# Designing an antibody Fv against plastocyanin

The target is chloroplastic plastocyanin from Tetradesmus obliquus.

Target sequence: ANVKLGADSGALVFEPATVTIKAGDSVTWTNNAGFPHNIVFDEDAVPAGVNADALSHDDYLNAPGESYTAKFDTAGEYGYFCEPHQGAGMVGKVIVQ

Starting Fv, numbered sequentially along each chain: VH: QVQLVQSGAEVKKPGASVKVSCKAFGYISTKTVVHWVRQAPGQGLEWVGWILPDIGMTKYAQKFQGRVTMTRDTSISTAYMELSRLRSDDTAVYYCARDTLRSQGKQREVWGQGTMVTVSS VL: DIQMTQSPSSVSASVGDRVTIACRASQDVQNSLNWYQQRPGKAPQLLIYAASSLVSGVPSRFSGSGSGTDFTLTINSLQPEDFATYYCQQLLYMPPTFGGGTKLEIK

All structures and binding outcomes here are computed predictions, and none has been measured in an experiment.

## 1. VH Met57→Tyr + VH Ser103→Tyr + VH Lys106→Arg

Following these edits, the target is predicted to be bound slightly better than by the starting design, and all three are kept. VH Ser103 has no steady contact, whereas tyrosine lies against target Ala45, Gly79, Phe81 and Val91, a nonpolar patch suited to a ring. VH 57 touches target Pro36 either way, and VH 106 stays out of contact. The new packing may explain the gain, but is not isolated.

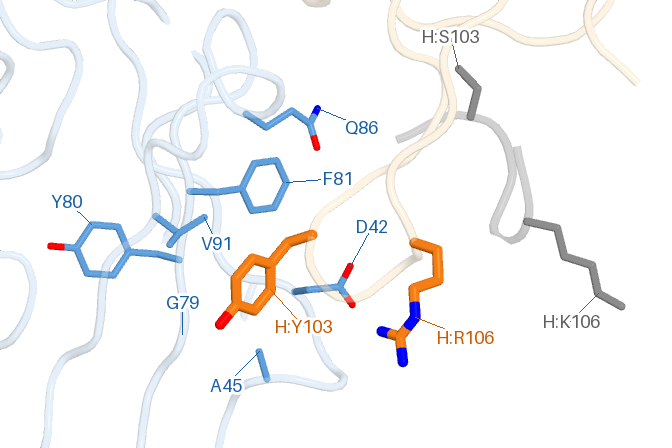
VH Ser103→Tyr + VH Lys106→Arg with target Ala45, Phe81 and Val91, the old binder overlaid on the new pose (old side chains gray, new orange, target blue). Only one of the repeated predictions is pictured each time, with dashes for its possible hydrogen bonds; the discussion ignores those that don't recur across predictions.

## 2. VH Asp99→Gln

This mutant is predicted to bind more strongly than the best design so far, and replaces it. The aspartate hydrogen-bonds to the backbone of target Gly87, while glutamine only grazes Gln86 and Gly87. Some CDR-H2 packing on target Phe35 and Pro36 also disappears. The contacts do not explain the gain; perhaps a charge here is costly to remove from water.

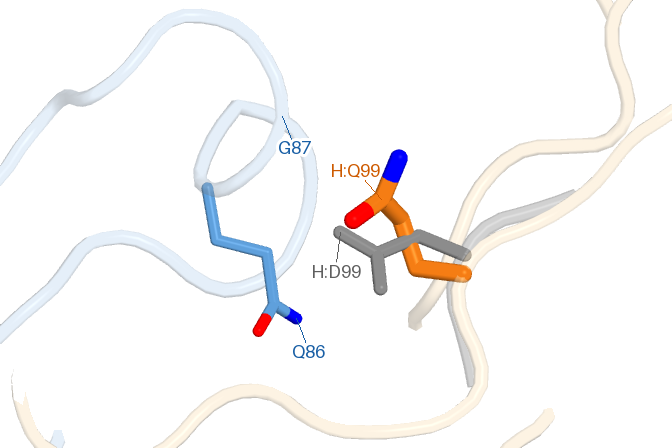
VH Asp99→Gln beside target Gln86 and Gly87.

## 3. VH Asp54→Ala + VH Gln107→Asp + VL Gln30→Leu

The modelled interface is less stable after these edits, so they are dropped. VH Ala54 gives up a hydrogen bond and most packing with target Tyr60. VH Asp107 touches target Gln86 but loses the hydrogen bond to its backbone, and VL 30 skims target Val13 either way. Either lost bond could contribute.

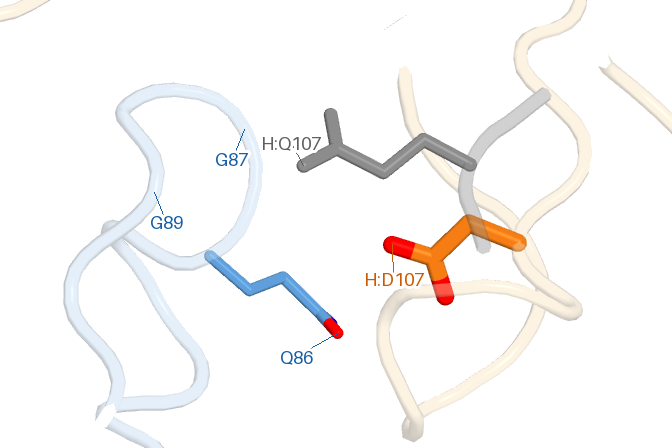
VH Gln107→Asp with target Gln86, Gly87 and Gly89.

## 4. VH Thr100→Asp + VL Met94→Glu

This pair helps predicted binding and is carried forward. VH 100 has no steady contact before or after. VL Glu94 rests against target Leu12 as methionine does, presumably through its methylene groups. Both edits add negative charge, but the contacts leave the improvement unexplained.

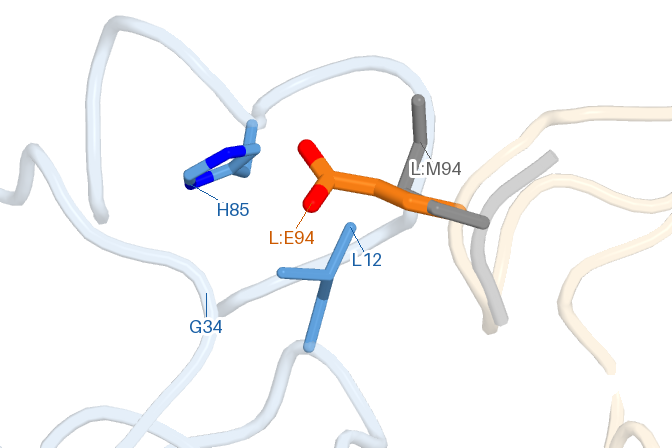
VL Met94→Glu with target Leu12, Gly34 and His85.

## 5. VH Thr32→Ser + VH Val33→Leu + VH Asp54→Ala

The computed affinity about equals that of the best design so far, which stays. VH 32 remains out of contact, VH Leu33 covers target Pro84 as valine does, and VH Ala54 largely withdraws from target Tyr60. A new salt bridge between VH Lys31 and target Glu83 may offset that loss.

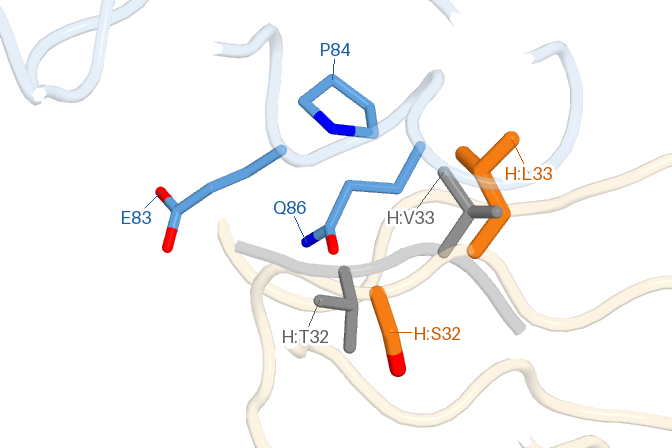
VH Val33→Leu + VH Thr32→Ser with target Glu83, Pro84 and Gln86.

## 6. VH Asp54→Tyr

The target is expected to be bound about as well as by the best design so far, and the edit is not kept. Tyrosine, like aspartate, leans on target Tyr60. Neither pairing two aromatic residues nor gaining a hydrogen bond from VH Tyr103 to the backbone of target Asp44 brings a net benefit.

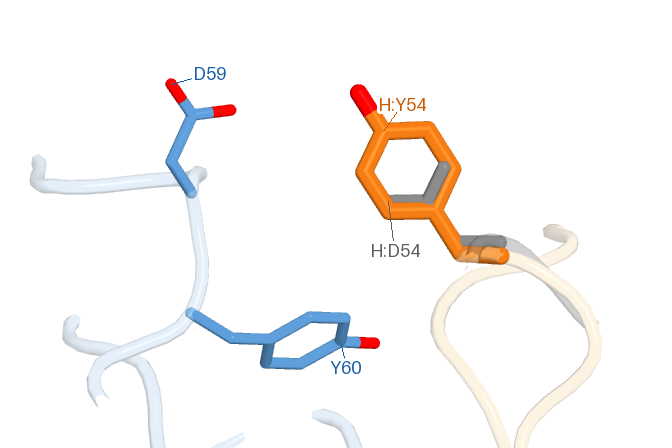
VH Asp54→Tyr beside target Asp59 and Tyr60.

## 7. VH Asp54→Ile

In the prediction, this mutant binds about as strongly as the best design so far, and it is set aside. Isoleucine also sits against target Tyr60, while VH Lys31 gains a salt bridge to target Asp58. Acidic, aromatic and branched side chains fare alike, suggesting that VH 54 is permissive.

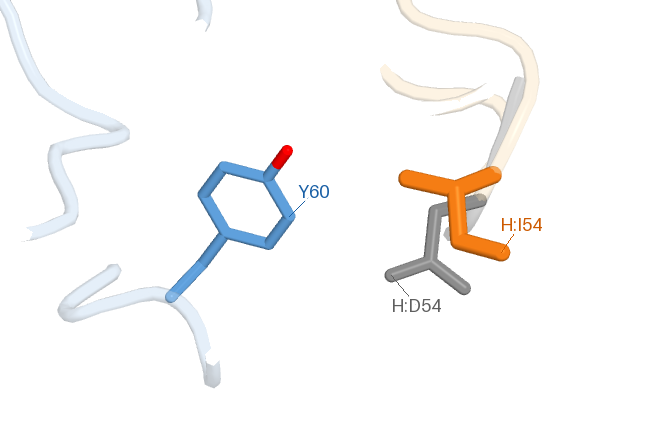
VH Asp54→Ile beside target Tyr60.

## 8. VH Lys59→Thr + VH Arg102→Ile + VH Tyr103→Ile

The interface is predicted to be less stable, and the edits are discarded. The shorter VH Thr59 loses lysine's hydrogen bond to the backbone of target Phe35. VH Ile103 trades tyrosine's broad but by now light contact for packing on target Phe81 alone. VH Ile102 engages target Phe81 and Gln86, where arginine only brushes Gln86. The losses at VH 59 or 103 may outweigh that gain.

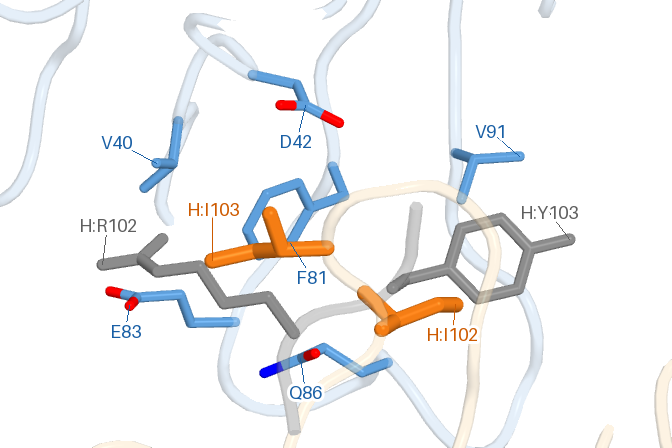
VH Tyr103→Ile + VH Arg102→Ile with target Phe81, Gln86 and Val91.

## 9. VH Tyr57→Met + VL Leu91→Ala + VL Glu94→Met

This combination is roughly neutral for predicted binding and is not adopted. The restored methionines keep the contacts with target Pro36 and Leu12. VL Ala91 holds target Ala88 but loses Gly87, whose backbone gains a hydrogen bond from VL Asn34. Unless the edits compensate for one another, neither VH Tyr57 nor VL Glu94 seems essential to the earlier gains.

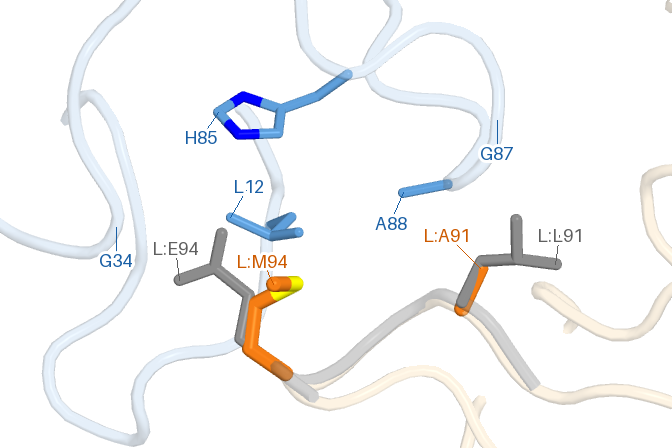
VL Leu91→Ala + VL Glu94→Met with target Leu12, Gly87 and Ala88.

## 10. VH Arg102→Ile

The expected affinity roughly matches that of the best design so far, so arginine stays. Both side chains just reach target Gln86, and isoleucine also grazes Asp42. Since this edit is harmless alone, the decline in mutant 8 probably involves VH 59 or 103.

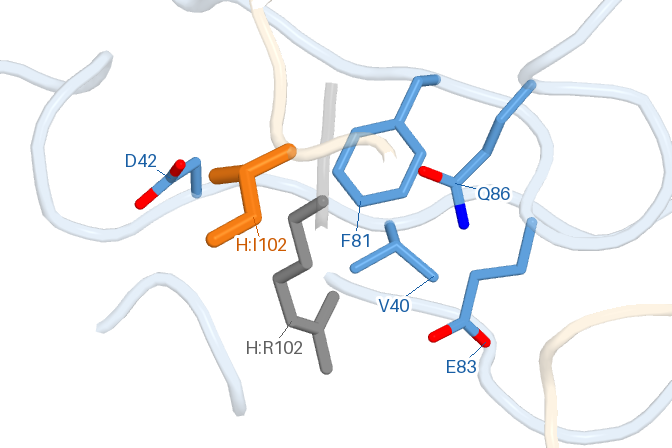
VH Arg102→Ile with target Asp42, Phe81 and Gln86.

## 11. VH Gln99→Gly

Following this edit, the target is predicted to be bound about as well as before, and glutamine is retained. Glycine loses the packing that glutamine now makes on target Gln86, while VH Asp100 gains a hydrogen bond to that residue. As the side chain appears dispensable, mutant 2 may owe more to removing aspartate than to adding glutamine.

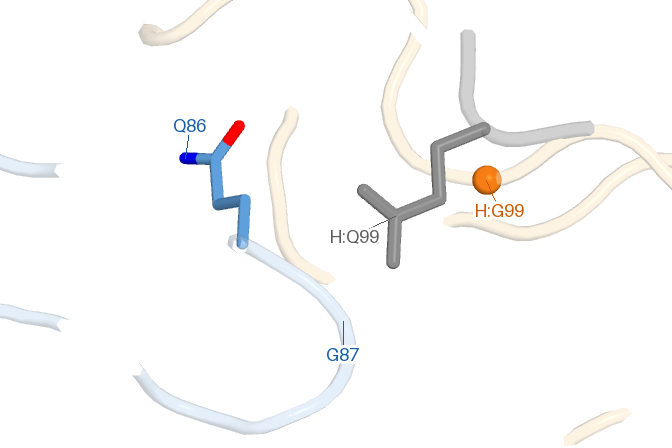
VH Gln99→Gly beside target Gln86 and Gly87.

## 12. VH Gln107→Leu

The modelled mutant binds about as strongly as the best design so far and is not carried forward. Glutamine lightly touches target Gln86 and Gly87, whereas leucine makes no lasting contact. There is apparently little to lose here, and a new backbone hydrogen bond from VH Leu101 to target Gln86 may compensate.

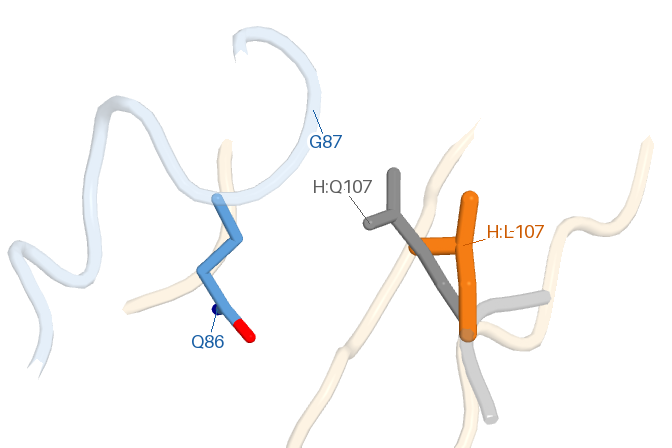
VH Gln107→Leu with target Gln86 and Gly87.

## 13. VH Val33→Leu + VL Pro96→Phe

The computed interface is slightly less stable, so both edits are dropped. VH Leu33 keeps the contact with target Pro84, and VL Phe96 reaches target Leu12, unlike proline. However, VH Trp50 and VH Tyr57 leave target Pro36, and VH Lys59 loses its bond to target Phe35. Mutant 5 tolerates the same leucine, so the bulky phenylalanine is the likelier cause, though it is not tested alone.

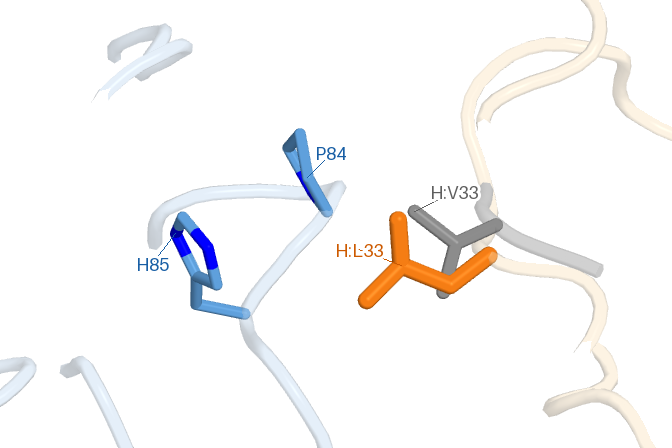
VH Val33→Leu beside target Pro84 and His85.

## 14. VH Tyr57→Trp + VH Tyr103→Trp + VL Leu91→Tyr

These edits hurt predicted binding greatly and are rejected. VH Trp57 adds target Asn62 to its Pro36 contact, VH Trp103 packs more fully around target Phe81 and Val91, and VL Tyr91 stays on target Gly87 and Ala88. Yet VH Val33 loses target Pro84, VH Trp50 loses target Pro36, and VL Ser32 loses its hydrogen bond to target Ala88. Together, the larger rings may push the Fv out of its close fit.

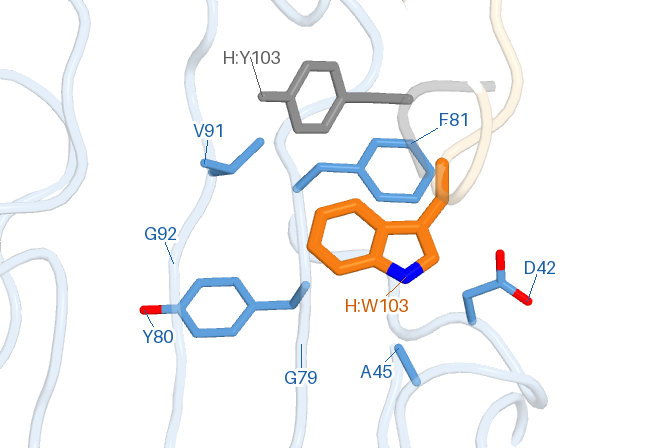
VH Tyr103→Trp with target Asp42, Tyr80, Phe81 and Val91.

## What this target wants from a binder

The best design overall is mutant 4, predicted to bind far better than the start, with a confidently modelled interface. It carries VH Met57→Tyr + VH Asp99→Gln + VH Thr100→Asp + VH Ser103→Tyr + VH Lys106→Arg + VL Met94→Glu.

Final Fv: VH: QVQLVQSGAEVKKPGASVKVSCKAFGYISTKTVVHWVRQAPGQGLEWVGWILPDIGYTKYAQKFQGRVTMTRDTSISTAYMELSRLRSDDTAVYYCARQDLRYQGRQREVWGQGTMVTVSS VL: DIQMTQSPSSVSASVGDRVTIACRASQDVQNSLNWYQQRPGKAPQLLIYAASSLVSGVPSRFSGSGSGTDFTLTINSLQPEDFATYYCQQLLYEPPTFGGGTKLEIK

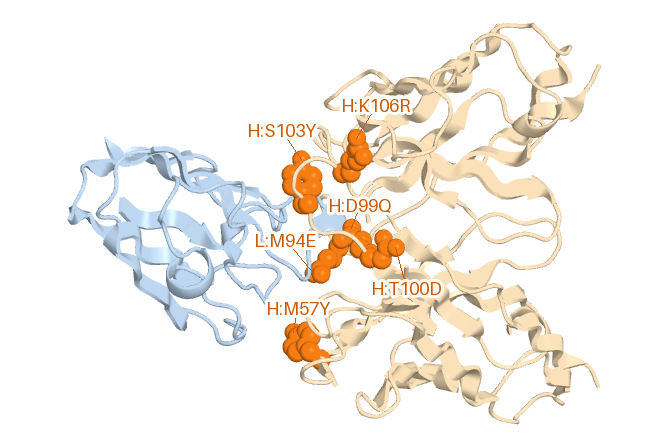
The final complex, with the target pale blue, the binder pale orange and side chains that differ from the start as orange spheres.

The predictions favor a binder that packs against the target's loops and hydrogen-bonds to exposed backbone. Nonpolar and aromatic residues at VH 33, 50, 52, 55 and 57 cover target Pro36, Tyr60 and Pro84, with VH Lys31 alongside. VL Leu91, Leu92 and Tyr93 cover target Gly87, Ala88 and Ser9 to Leu12. The polar VH Lys59 and VL Ser32 bond to the target backbone at Phe35 and Ala88. Many of these positions are never varied, so their roles rest on the modelled structure.

The predictions also favor an uncharged residue over aspartate at VH 99 and, less certainly, tyrosine at VH 103 and aspartate at VH 100. VH 54, 102 and 107 tolerate the single edits tried. They disfavor shortening VH 59 and 103 together and, above all, enlarging VH 57, VH 103 and VL 91 at once, where new local packing comes with lost contacts elsewhere.